Biochemist: The target is a ComEA family DNA-binding protein from Corynebacterium accolens, possibly just one domain of it.

Target sequence: PDPALADAPTAAPAGGDKISLNSATAAELMELNGVGEVTAEAIVSFREERGGFKDVEELLEVSGIGPAKFAKLKDDVQL

The starting binder is a 119-residue nanobody: QVQLQESGGGLVQAGGSLRLSCAASGITIKGNYMAWYRQTPGKQRERIAIIFPLGYTTYVDSVKGRFTISRDDAKNTMYLQMNSLIPEDTAVYYCNLDVYKRGYSTDFWGRGTQVTVSS

In silico complex, binder last:
């Protein structure tokens, strides 16, 4: 897919809402606390390999996301 | 043809323990999502424990610390160790296997095994 798309606001619902694990770009994922470029790319790669996340807790199987980082993220993400 | 067969249910006194087994045939459990659900009359089936494809496990709060999900890929069998049982654990327990590919779930279910916890 072409990363030049400028339509990120249409993928983001009303303010204060959670970031979608199955549709967010790497850039959008980097807005999460504790998620930099490496972690954002790991999340994207994981969902591409699996065809999407089934549960938010499946983030714990992503390289670079352990229990401490998951605790910081869990309330800010959704499928 | 895929079959999931639960065993190990029964009647147990409060404070006791049971170990449930779910033997799978017609499909390999390794690399798939497996879970235990339970259902009481008049309520929807609830997922109480899941083991993810790489082995991470999670539990609902009501069973955390008391129940342990595990699996033996060589025996193609999943387990639920249930300790410190209370009457509120009385339910039919179901084994679930989910083949999740390309964003699509295909769920297989066992027939269920009754667990009754007496006071």
């Amino acid at each position: 897919p072409d990363p030049a798309l400028a339509d990120a606001p249409t993928a983001a619902p009303a303010g204060g809402d959670k970031i979608s694990l199955n549709s967010a770009t790497a850039a959008e994922l980097m807005e999460l606390n504790g998620v930099g470029e490496v972690t954002a790319e790991a999340i994207v790669s994981f969902r591409e390999e699996r065809g999407g996340f089934k549960d938010v807790e499946e983030l714990l199987e992503v390289s670079g996301i352990g229990p401490a980082k998951f605790a910081k993220l869990k309330d800010d993400v959704q499928l | 043809q895929v079959q999931l067969q639960e065993s190990g249910g029964g009647l147990v006194q409060a404070g006791g323990s049971l170990r449930l087994s779910c033997a799978a045939s017609g499909i390999t459990i390794k690399g798939n999502y497996m879970a235990w659900y339970r259902q009481t009359p008049g309520k929807q089936r609830e997922r109480i424990a899941i083991i993810f494809p790489l082995g991470y496990t999670t539990y609902v709060d009501s069973v955390k610390g008391r129940f342990t999900i595990s699996r033996d890929d060589a025996k193609n069998t999943m387990y639920l160790q249930m300790n410190s049982l209370i009457p509120e654990d009385t339910a039919v327990y179901y084994c679930n296997l989910d083949v999740y590919k390309r964003g699509y779930s295909t769920d297989f279910w066992g027939r269920g095994t009754q667990v009754t916890v007496s006071s």

What is the site like?

Structural biologist: It is a charged, mostly acidic surface of helices and loops. All structures and outcomes here are computed, not measured. Numbering runs sequentially along each chain, without an antibody scheme.

Biochemist: The first round makes F52Y in the binder's CDR2 and Y100G in CDR3. What happens?

Structural biologist: The start has no reliable pose, so the old contacts are unknown. The variant outperforms it in silico and becomes the running best. Y52 hydrogen-bonds to target D55 and lies against D55, E57, E58 and E61, while G100 grazes target R50. Tyrosine's hydroxyl plausibly suits the carboxylate, but neither replacement is isolated.

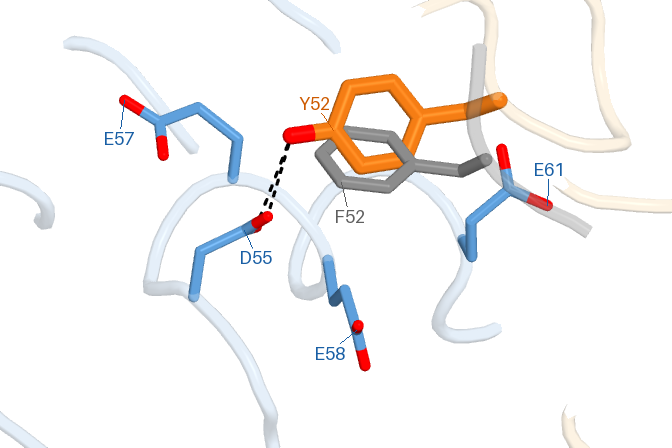
F52Y beside target D55, E57, E58 and E61, with the old side chain gray, the new orange and the target blue. Dashes in these pictures mark polar contacts in a single prediction; the text counts only contacts that most of the models share.

Biochemist: What about Y52L, G100T and R102G?

Structural biologist: Y52 holds that acidic patch, G100 brushes R50, and R102 bonds backbone to backbone with target E49. Predicted affinity decreases sharply, and the pose becomes uncertain. Leucine lacks both ring and hydroxyl, which may contribute.

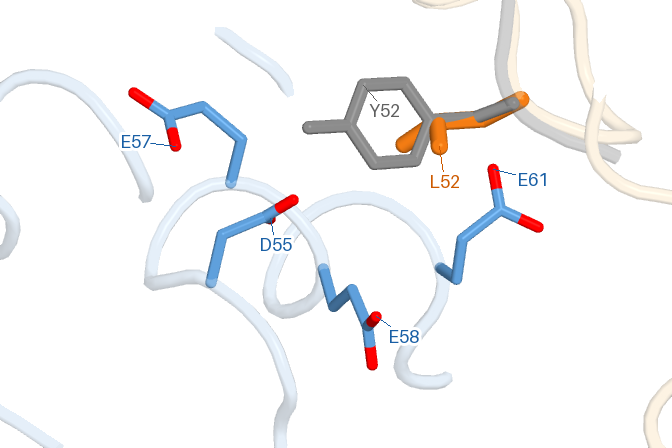
Y52L overlaid on the earlier pose, near target D55, E57, E58 and E61.

Biochemist: And R102G with Y104H?

Structural biologist: R102 has its backbone bond to E49; Y104 has no lasting contact. The pair underperforms badly in silico, without a dependable pose. The contacts don't explain this, since glycine could keep a backbone bond.

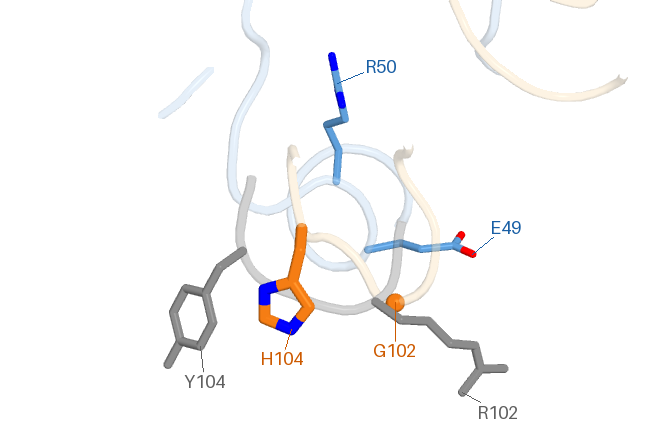
R102G and Y104H overlaid on the earlier pose, near target E49 and R50.

Biochemist: Next come Y52L, P53G and G100N.

Structural biologist: Y52 bonds to D55, P53 rests on target E61, and G100 skims R50. By the model, this variant is far less likely to bind. No placement is convincing, and losing the tyrosine is again a suspect.

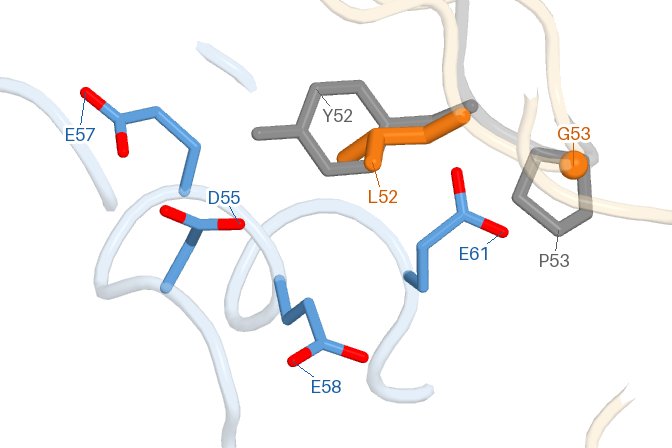
Y52L and P53G near target D55, E57, E58 and E61.

Biochemist: How do P53L and G103Q fare?

Structural biologist: P53 leans on E61, while G103 has no regular partner. Predicted affinity decreases steeply, and the pose is lost. Larger side chains may crowd either loop.

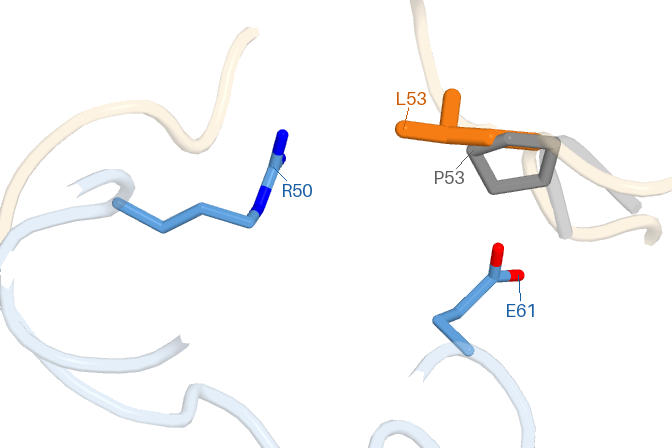
P53L near target R50 and E61.

Biochemist: And Y52K alone?

Structural biologist: It removes the ring lying across the acidic patch and the hydroxyl bonded to D55. The variant heavily underperforms in silico and finds no settled position. Apparently a complementary charge cannot substitute for tyrosine's shape and hydrogen bond.

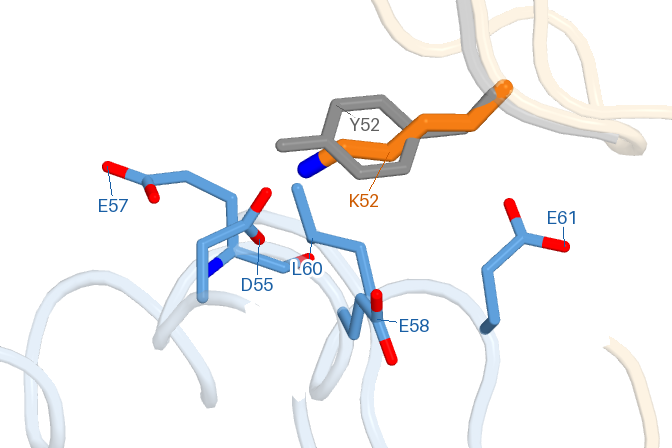
Y52K overlaid on the earlier pose, near target D55, E57, E58 and E61.

Biochemist: What of Y33Q, in CDR1, with Y56R?

Structural biologist: Y33 sits against target R50 and E58, and Y56 against target L60 and P67. Binding is much less likely, by the model, and the docking is unresolved. Flexible polar chains may cover these surfaces less well than rings.

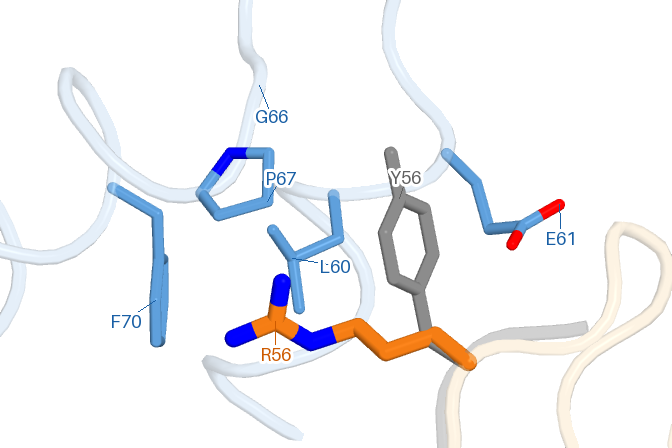
Y56R overlaid on the earlier pose, near target L60, E61 and P67.

Biochemist: Now P53L, D98E and K101R.

Structural biologist: P53 touches E61, D98 forms a salt bridge with target R50, and K101 just reaches E49. The trio underperforms severely in silico, with no trustworthy pose. Charges are preserved, so size or geometry may be responsible.

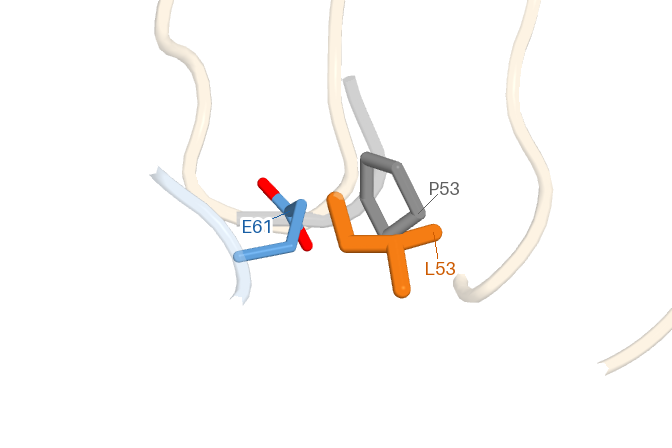
P53L overlaid on the earlier pose, near target E61.

Biochemist: What does Y52W do?

Structural biologist: It replaces the tyrosine bonded to D55 with a larger aromatic residue. Predicted affinity decreases greatly, and no clear pose emerges. Aromaticity alone seems insufficient: tryptophan is bulkier and puts its hydrogen-bond donor elsewhere.

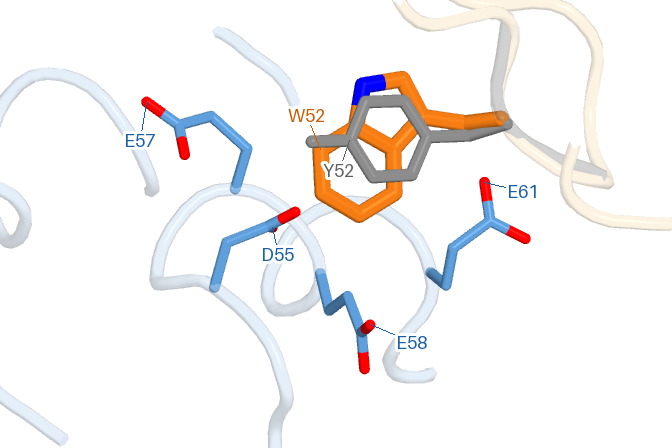
Y52W overlaid on the earlier pose, near target D55, E57, E58 and E61.

Biochemist: And Y33R, L54M and Y56F?

Structural biologist: Y33 contacts R50 and E58, and Y56 contacts L60 and P67. L54 nestles against E61 and hydrogen-bonds to it through the backbone. The model makes this variant far less likely to bind and cannot place it reliably. Arginine might repel target R50, though the other replacements could matter too.

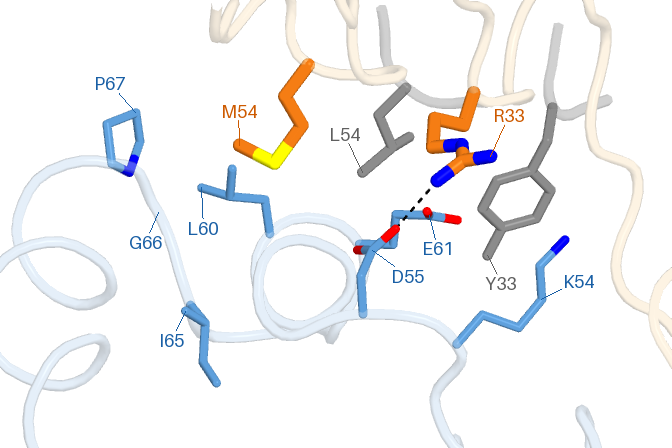
Y33R and L54M near target K54, D55, L60, E61 and P67.

Biochemist: How about D98E with K101T?

Structural biologist: D98 pairs with R50, and K101 grazes E49. In silico, the variant underperforms by a wide margin, leaving the pose in doubt. D98E recurs, suggesting that glutamate's extra length misplaces the charge, but it is never tested alone.

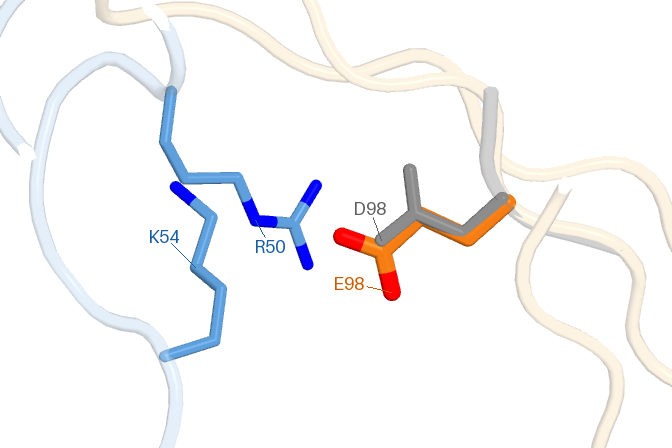
D98E overlaid on the earlier pose, near target R50 and K54.

Biochemist: And D98A with G103A?

Structural biologist: D98 supplies the salt bridge; G103 has no consistent contact. Predicted affinity decreases markedly, with no stable placement. Alanine cannot pair with R50, and it may also restrict the loop at 103.

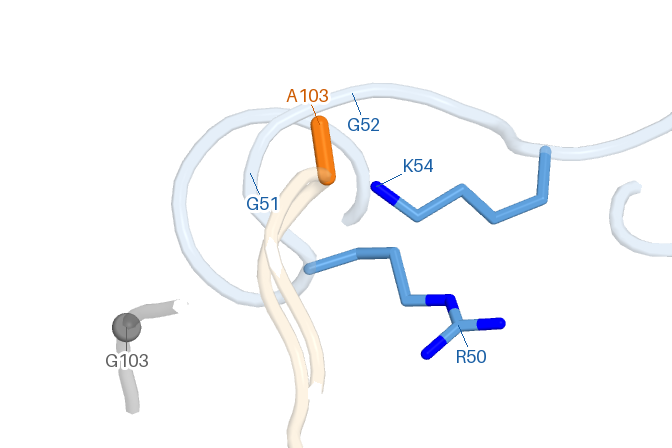
G103A overlaid on the earlier pose, near target R50, G51 and K54.

Biochemist: Then Y33L and R102Q?

Structural biologist: Y33 lies on R50 and E58, and R102's backbone binds E49. This pair is much less likely to bind, by the model, and its orientation is unclear. Glutamine could keep the backbone bond, so the missing ring is the likelier cause.

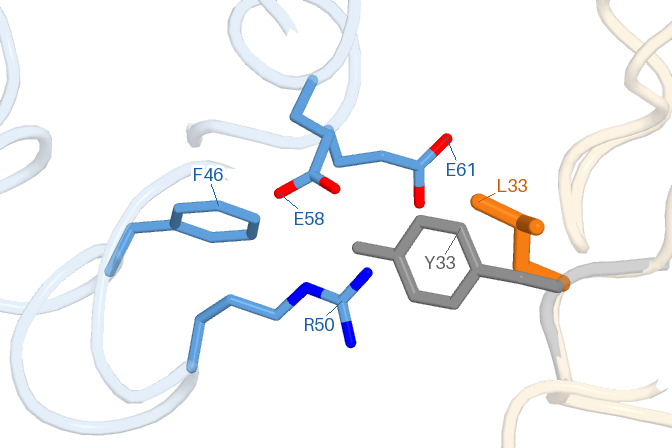
Y33L overlaid on the earlier pose, near target F46, R50, E58 and E61.

Biochemist: What about Y33E, P53Y and G55H?

Structural biologist: Y33 meets R50 and E58, P53 meets E61, and G55 has no persistent partner. The variant underperforms drastically in silico, without a credible pose. Glutamate may be repelled by target E58, and the added rings may crowd CDR2.

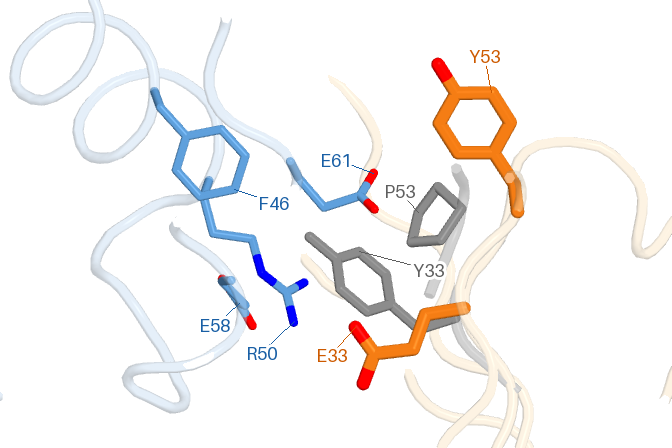
P53Y and Y33E overlaid on the earlier pose, near target F46, R50, E58 and E61.

Biochemist: Next are K30S, P53G and R102G.

Structural biologist: K30 has no steady partner, P53 rests on E61, and R102 bonds to E49's backbone. Predicted affinity increases, making this the running best. S30 stays out of contact, G53's backbone hydrogen-bonds to E61, and G102 keeps and adds to the backbone bonding with E49. Binder Y33 gains a hydrogen bond to R50 and packing against E61, while D98 gains a salt bridge to target K54.

Glycine offers a backbone NH that proline lacks, which may help at 53. Yet both glycine replacements appeared in earlier losing combinations, so context matters, and no single change gets the credit.

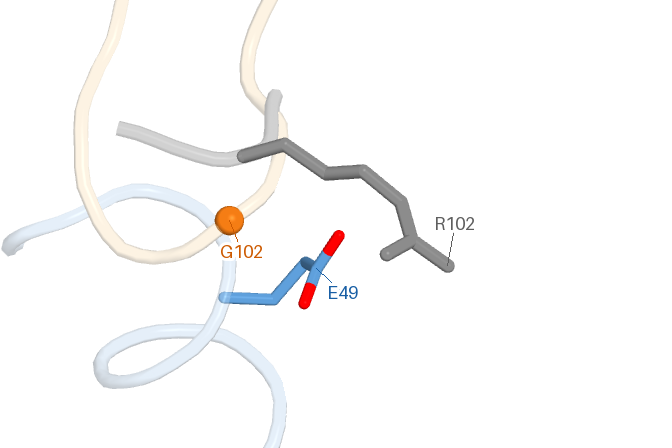
R102G near target E49.

Biochemist: And Y104H on that background?

Structural biologist: Y104 now lightly touches target E49, R50 and G51. The variant outperforms the running best in silico and takes its place. H104 brushes the same residues, and framework R47 comes near target K54, a like charge, so the contacts don't explain the gain. Y104H with R102G fared badly before; K30S, P53G or both evidently change their effect.

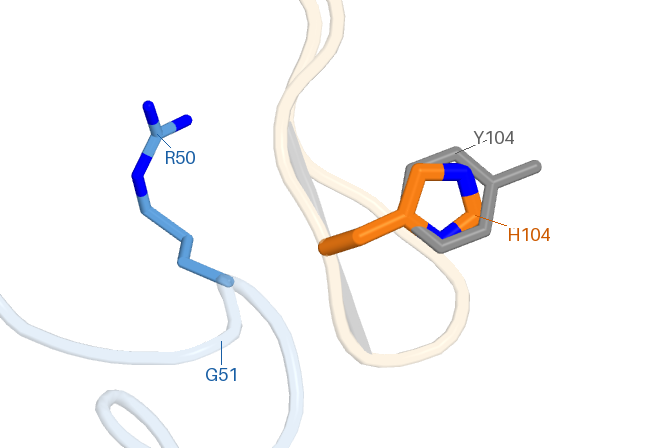
Y104H near target R50 and G51.

Biochemist: What about Y33R, Y52Q and G53N?

Structural biologist: Y33 hydrogen-bonds to R50 and E58 and lies against them, K54 and E61. Y52 bonds to D55, and G53's backbone to E61. Predicted affinity decreases sharply, and the pose dissolves. Removing both tyrosines probably strips out the core of the interface.

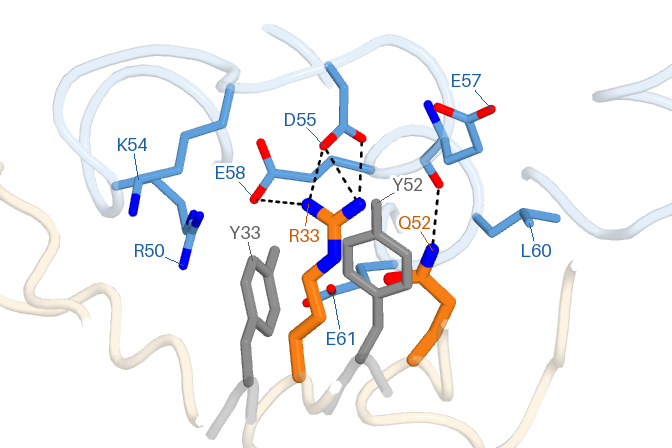
Y33R and Y52Q near target R50, K54, D55, E57, E58 and E61.

Biochemist: Which design is best overall?

Structural biologist: The one carrying F52Y, Y100G, K30S, P53G, R102G and Y104H. It far outperforms the start in silico, with a confidently predicted interface.

Final sequence: QVQLQESGGGLVQAGGSLRLSCAASGITISGNYMAWYRQTPGKQRERIAIIYGLGYTTYVDSVKGRFTISRDDAKNTMYLQMNSLIPEDTAVYYCNLDVGKGGHSTDFWGRGTQVTVSS

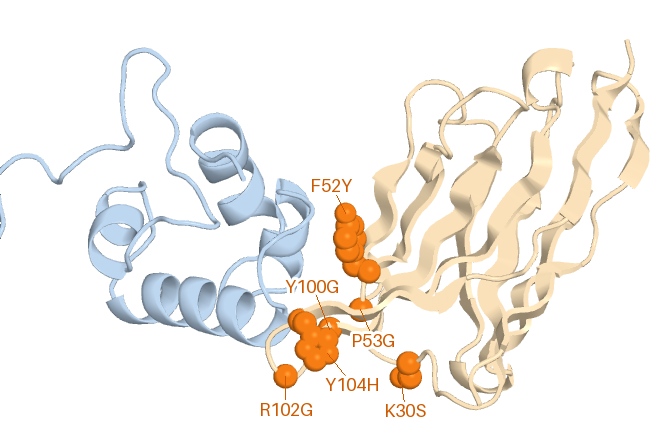
The final complex, with the target pale blue, the binder pale orange and side chains that differ from the start as orange spheres.

Biochemist: So what does this target want from a binder?

Structural biologist: The predictions favor tyrosines at binder positions 33 and 52, packing against charged side chains while hydrogen-bonding to target R50 and E58, and to D55, respectively. They favor aspartate at 98, bridging target R50 and K54. Binder R47 pairs with D55, while Y56 covers L60 and T58 touches E57.

Backbone bonds matter too: binder G53 and L54 to E61, G102 and G103 to E49, and S105 to R50. Glycine suits 53 and 102 in this combination, as does histidine at 104.

The predictions argue most directly against lysine or tryptophan at 52. On the weaker evidence of combined replacements, avoid losing the ring at 33, altering D98, or adding bulk at 53 or 103. Despite the acidic surface, they favor well-placed rings and backbone bonds over simply adding positive charge.